# A minibinder against a PemK/MazF family toxin

The target was a type II toxin-antitoxin system PemK/MazF family toxin from a Planctomycetota bacterium.

Target sequence: MSFMPGDIVLISHAPYTNRLSAKARPCLVISGFQFNENGPDLFLAPISSVIRYGDTKQVVIESSDASFADTGLRVRSAIKCGAIFAYSKSQVCRKLGLVQSQILEQVTNKVIDILTTD

Starting binder: MKKIILTKEQKEALADLLEKWEEKGKIIFHKNYTYAQKAEAAAYMFPNGPEGDEKPAEKFINKAVELKKKQ

Folding the sequences together gives this model.
């Protein structure tokens, strides 16, 4: 299974939770194609339906967006740019969908800003 | 496709920055990632990588070096 930046994937063992969970969770692939092809890992950002007013470390995916159907998400969701993680490609459950390049660009810029501004 | 060739300064700046973020809980690596692996990962962490017209990775590399010089 090959992965592209902008893909939404489902994983079962999210390291950003402290609980055992049978539920697969959506994540955005933010790592570039060469990283994804050449090694065993992806860099992922969590996706959640919990959206906090005024949170500057998230990018919202609006259910009214014309490209929402391509994401495979069921409800309005946020990409959590403040905590990213390495994850084994072999442990990805499946691809769910993808975001359009505009959303990926927003996420990329926000992750860079968070990292470089302390 | 070619890999970006990172200078020693660029590798150190990237690895240092990612280790600071890891300490703050903003990135989670597997336990076996080395300092050198973090630097390499950072060069390709973003969609365009070190190639293409829009280069978030190049911007990130340049910012990391700039921040290290201020230390």
């Amino acid at each position: 299974m090959s992965f592209m930046p902008g893909d939404i994937v489902l994983i079962s063992h999210a390291p950003y939770t402290n609980r055992l969970s049978a539920k697969a969770r959506p994540c955005l692939v933010i790592s570039g194609f060469q990283f994804n092809e050449n090694g065993p890992d992806l860099f992922l950002a969590p996706i959640s339906s919990v959206i906090r007013y005024g949170d500057t470390k998230q990018v919202v995916i609006e259910s009214s967006d014309a490209s929402f159907a391509d994401t495979g998400l069921r409800v309005r969701s946020a990409i959590k740019c403040g905590a990213i993680f390495a994850y084994s490609k072999s442990q990805v459950c499946r691809k769910l969908g993808l975001v359009q390049s505009q959303i990926l660009e927003q996420v990329t810029n926000k992750v860079i800003d968070i990292l470089t501004t302390d | 496709m070619k890999k970006i060739i990172l200078t020693k300064e660029q590798k150190e700046a990237l690895a240092d920055l990612l280790e600071k973020w890891e300490e703050k809980g903003k990135i989670i690596f597997h336990k076996n990632y080395t300092y050198a692996q973090k630097a390499e990962a950072a060069a390709y962490m973003f969609p365009n990588g070190p190639e293409g017209d829009e280069k978030p990775a190049e911007k990130f590399i340049n910012k990391a070096v700039e921040l290290k010089k201020k230390q």

All structures and outcomes here were computed, so "better" and "worse" reflect predictions and not measured affinities.

## The binder's loops and the target's strands

The first mutant changed I to N at position 28, a binder loop site that lay against target P15 and F85 and made backbone hydrogen bonds to I84 and A86. It ranked higher and became the template. N28 only grazed target A86, while binder F29, H30 and K31 gained contacts with target F35, D41 and P40, respectively. The loop may have settled more favorably, though the contacts gave no clear explanation.

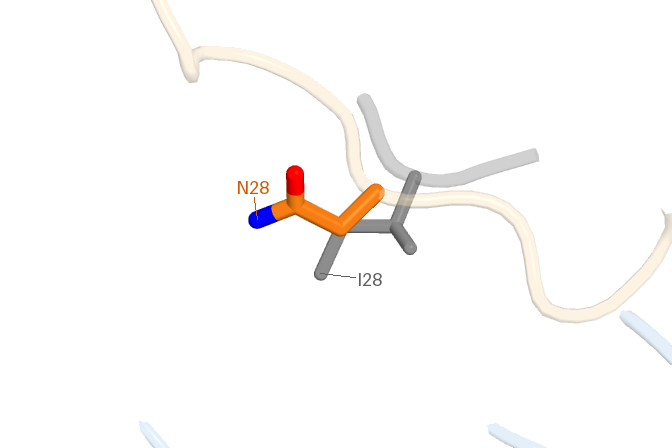
I to N at position 28, with the old binder overlaid on the new pose, the old side chain gray and the new orange, and no target residues (blue in other close-ups) near enough to draw. Each close-up shows one of several predicted models, with close polar atoms joined by dashes; the discussion ignores those that don't recur across predictions.

The next mutant combined M to W at position 1 with F to A at position 29. M1 had touched target F33 and Q34, and F29 had rested on target F35 and F43. Predicted affinity was lower. W1 kept only Q34, and A29 merely brushed target A86. Lost aromatic packing was a plausible cause, although neither substitution was tested alone.

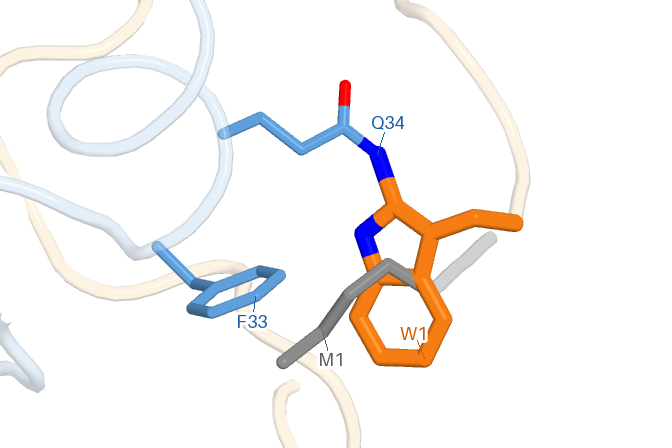
M to W at position 1, beside target F33 and Q34.

F to W at position 29 came with K to H at position 59 and F to M at position 60. Besides F29's aromatic contacts, this involved the binder's third helix: K59 hydrogen-bonded to target N109, touched I112 and formed a salt bridge with D113, while F60 covered target I112 and T116. The mutant ranked far lower, with no reliable bound arrangement. A bulkier ring, a lost charge or altered helix packing could each have contributed.

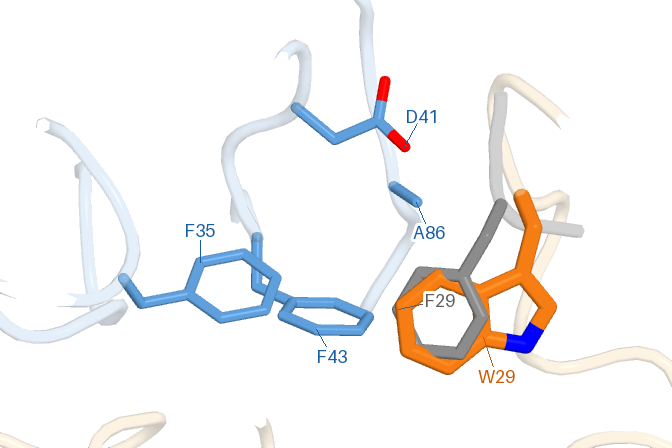
F to W at position 29, among target F35, D41, F43 and A86.

## Around binder position 46

Another mutant carried M to P at position 1, K to R at position 2 and F to Y at position 46. M1 met target F33 and Q34, K2 skimmed Q34, and F46 sat against T108, V111 and I112 of a target helix. It was predicted to bind far worse and could not be placed confidently. Tyrosine's hydroxyl may have suited that largely nonpolar patch poorly, but the other substitutions clouded the comparison.

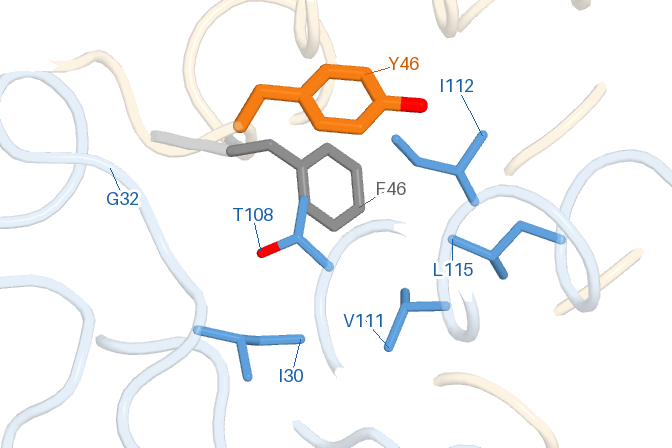
F to Y at position 46, near target T108, V111, I112 and L115.

I to L at position 27, F to N at position 29 and F to G at position 46 followed together. I27 and F29 shared target F43, F29 also reached F35, and F46 contacted the target helix. The predicted effect was strongly negative, and no dependable pose emerged. Removing both rings probably stripped hydrophobic packing from separate patches at once.

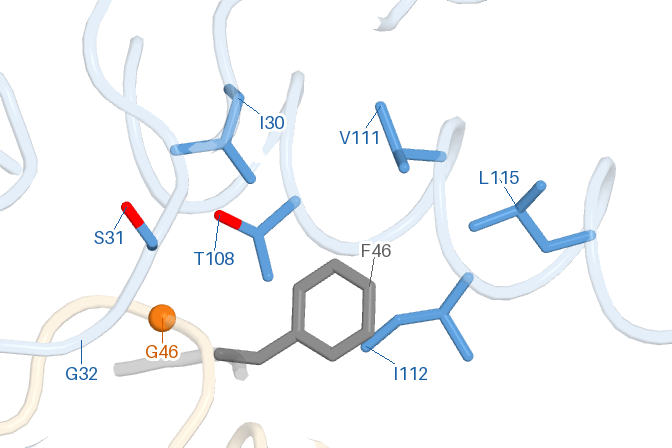
F to G at position 46, overlaid on the template's pose near target T108, V111 and I112.

K to V at position 31 was paired with M to F at position 45. K31 had touched target P40, while M45 lay on target F35 and F43, its backbone hydrogen-bonded to G32. The pair was expected to hurt. F45 reached the same partners as methionine, V31 only grazed target P40 and D41, and binder K63 lost its salt bridge to target D113. The added ring apparently did not offset those losses.

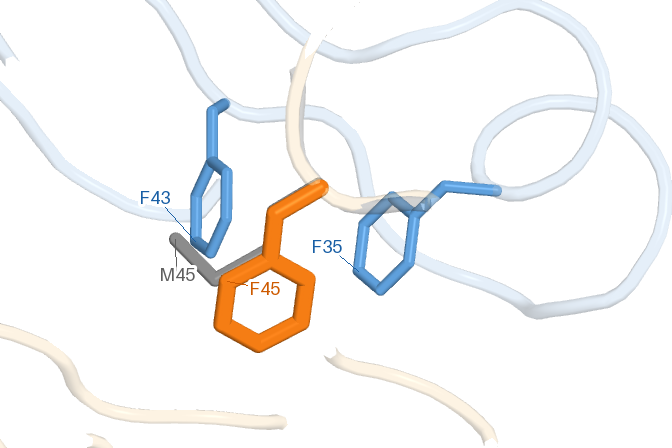
M to F at position 45, beside target F35 and F43.

F to S at position 46 was made alone, replacing the ring that met target T108, V111 and I112. Predicted affinity was far lower, and the binder's placement became uncertain. This isolated F46 as important, probably because a small, polar serine could not cover the hydrophobic surface.

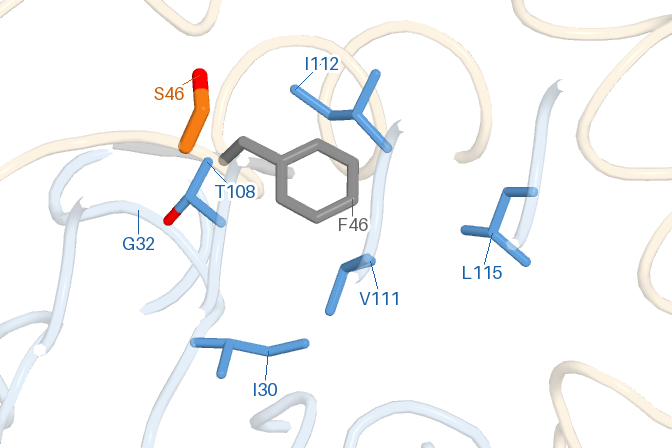
F to S at position 46, facing target T108, V111 and I112.

The following mutant had L to K at position 17, H to D at position 30 and F to A at position 46. L17 had no lasting target contact, H30 hydrogen-bonded to target D41 and touched Y87 and S88, and F46 occupied its helical patch. It ranked far lower, without a convincing pose. Losing F46 might have sufficed, though binder D30 could also have repelled target D41.

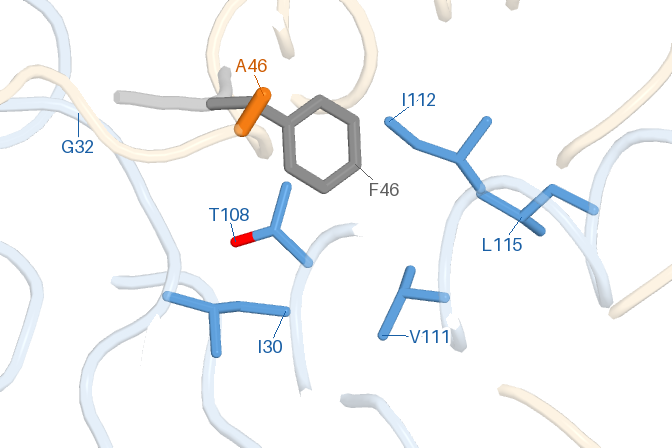
F to A at position 46, near target T108, V111 and I112.

## The binder's third helix and the loop before it

K to M at position 63 replaced a lysine that paired with target D113 and leaned on T116. The mutant was predicted to bind worse. M63 retained T116 but, being neutral, could not form the salt bridge. That loss, along with fewer binder loop contacts to target F35, P40 and D41, may have outweighed new polar contacts elsewhere.

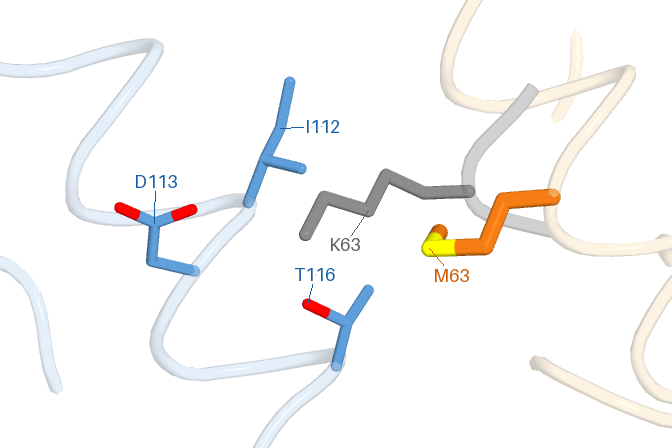
K to M at position 63, beside target I112, D113 and T116.

N to R at position 48 accompanied P to F at position 56. N48 had just reached target Q34, and P56 had touched target T108. This mutant ranked far higher and became the template. R48 still only skimmed Q34, whereas F56 spread across target E105, T108 and I112. Binder P47 and P50 also gained packing on that helix. Broader coverage by the ring was the likeliest reason, though the substitutions were never separated.

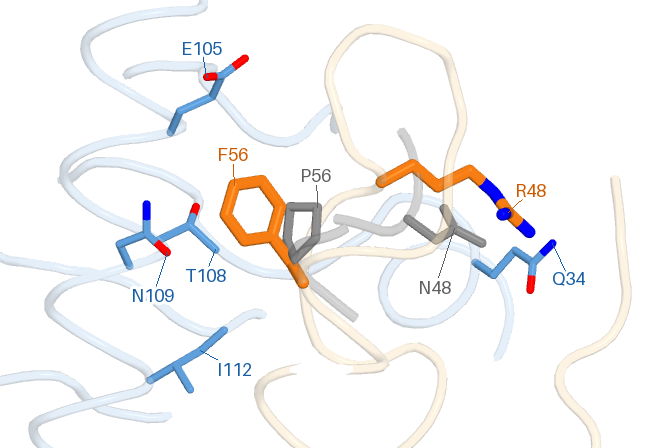
N to R at position 48 and P to F at position 56, with target Q34, E105, T108, N109 and I112.

P to Q at position 47 altered a residue nestled among target P5, I30, L104 and T108. The predicted effect was negative. Q47 lay against target Q34 instead, and binder R48 picked up P5. Proline's compact, nonpolar ring probably fitted the original hollow better in this template.

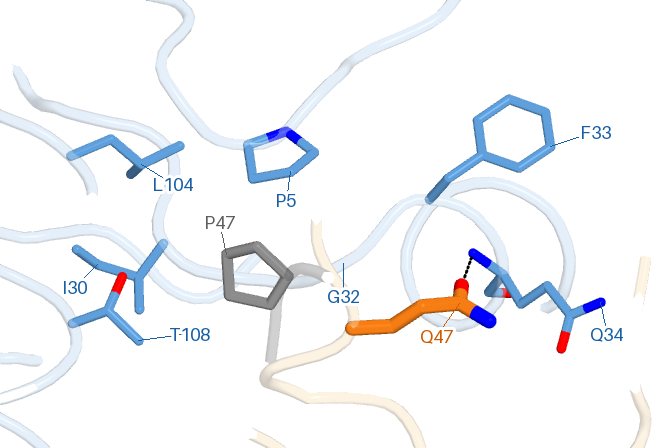
P to Q at position 47, among target P5, I30, Q34, L104 and T108.

K to A at position 31 was then combined with P to L at position 47. K31 had touched target P40 and made a backbone hydrogen bond with D41, and P47 filled the same hollow. Predicted affinity was lower. A31 kept only P40, while L47 left the hollow and brushed target G32, F33 and Q34. Hydrophobicity alone seemed unable to replace proline's shape, though position 31 may also have mattered.

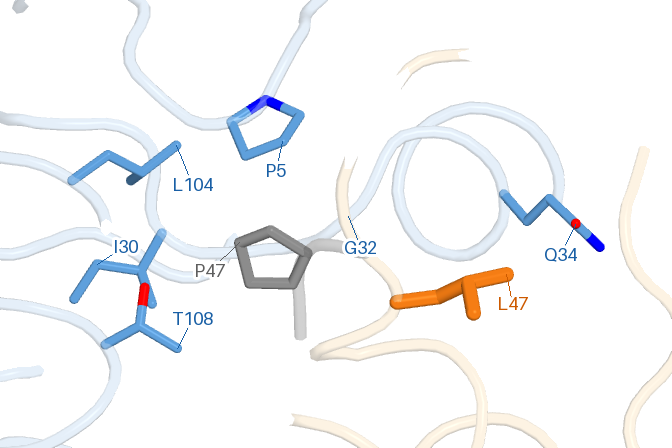
P to L at position 47, near target P5, I30, Q34, L104 and T108.

A to S at position 41 and F to N at position 60 changed binder residues resting, respectively, on target F35 and on target I112 and T116. The mutant was predicted to bind far worse, and no trustworthy complex was found. Both substitutions put polar groups into nonpolar contacts, a likely penalty that could not be assigned to either alone.

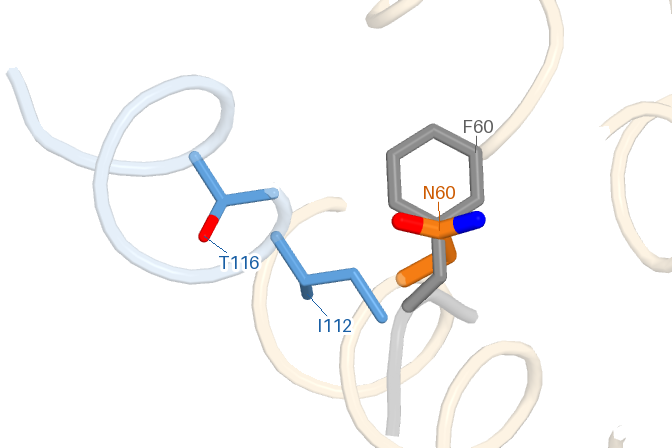
F to N at position 60, overlaid on the template's pose beside target I112 and T116.

## The target's tail and the interface rim

W to Q at position 21, P to Q at position 47 and E to L at position 58 came together. W21 had lain on target F43 and L115, P47 sat in its hollow, and E58 made no sustained target contact. The mutant ranked higher and became the template.

Q21 still touched target L115 and hydrogen-bonded to the backbones of L115 and T117. Q47 bonded to target Q34's backbone, while L58 stayed off the interface. Binder K24 gained a salt bridge to target D118, and binder K26 gained hydrogen bonds to the backbones of target I84 and I114. Since Q47 alone had ranked lower, the benefit probably depended on its companions, perhaps through polar contacts around the target's tail.

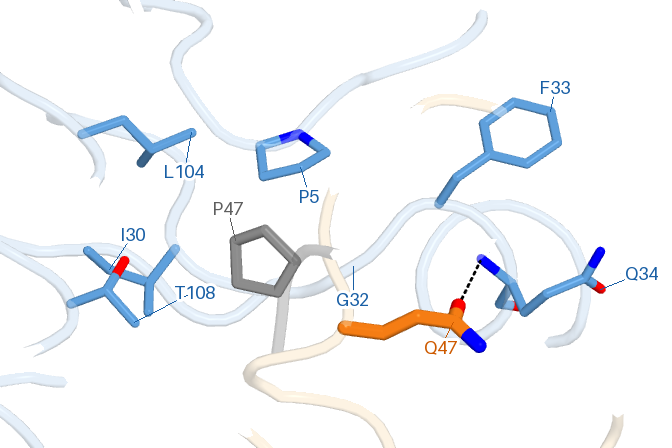
P to Q at position 47, with target P5, I30, G32, F33, Q34, L104 and T108.

Q to E at position 37 changed a residue in the binder's second helix with no persistent target contact. It ranked about the same, and the template stayed. E37 also remained clear of the target, which may explain why the charge mattered little, although binder H30 and Y33 lost contacts with target D41.

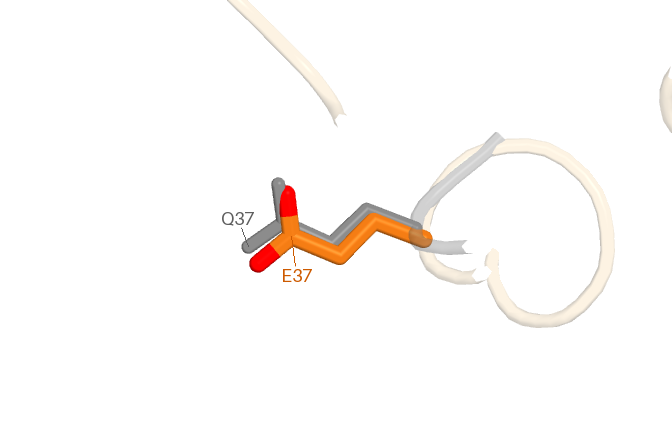
Q to E at position 37, with no target residue near enough to draw.

H to S at position 30 was joined by A to E at position 36 and Q to E at position 37. H30 had hydrogen-bonded to target D41 and touched A86, while the others had no regular target partners. Predicted affinity was essentially unchanged, so the template was kept. S30 only grazed those partners, and neither glutamate engaged the target, suggesting that H30's hydrogen bond was dispensable here.

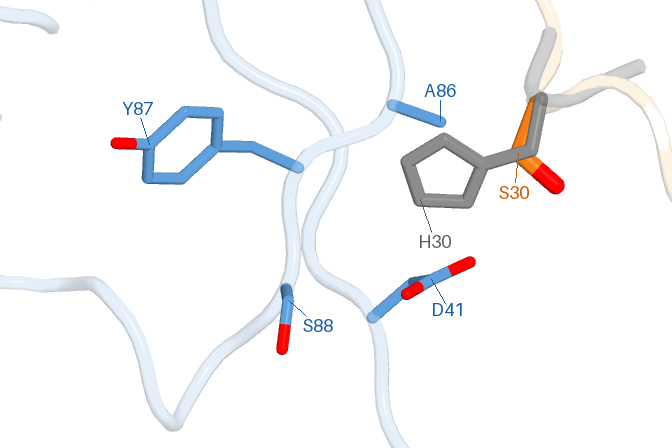
H to S at position 30, near target D41, A86, Y87 and S88.

## The interface as a whole

The best design carried Q21, N28, Q47, R48, F56 and L58. It ranked far higher than the start, with a confidently predicted interface.

Final binder: MKKIILTKEQKEALADLLEKQEEKGKINFHKNYTYAQKAEAAAYMFQRGPEGDEKFALKFINKAVELKKKQ

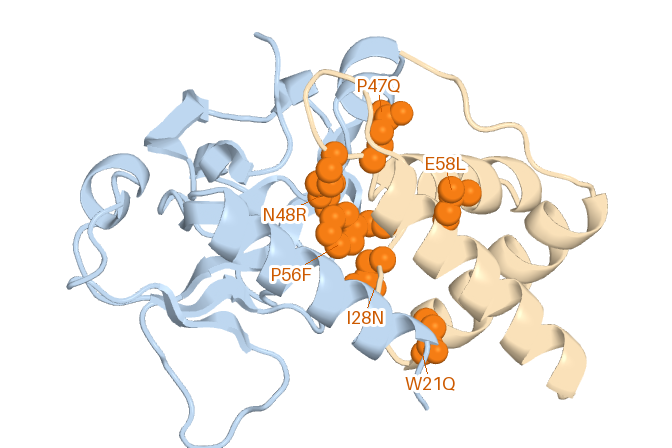
The final complex, with the target pale blue, the binder pale orange and side chains differing from the start as orange spheres.

The predictions favored broad hydrophobic coverage of the target helix around T108, V111, I112 and L115. Binder F46 had the clearest support, flanked by F56 and F60. In the final model, binder R48 occupied the hollow by target P5, L104 and T108 that proline had once filled. A second nonpolar patch, target F35 and F43, was covered by binder I27, F29, A41, Y44 and M45.

Around these patches, the preferred design used polar groups. Binder K26 and N28 paired their backbones with the target strand at I84 and A86, while binder Q21 and K24 engaged the target's tail. Lysine was favored over methionine at binder position 63, although its salt bridge was absent from the final model. Binder positions 30, 36 and 37 tolerated the changes tried in the last template.

The predictions argued most clearly against shrinking F46 or making it polar, and more tentatively against replacing F29 or F60, or changing P47 without supporting substitutions.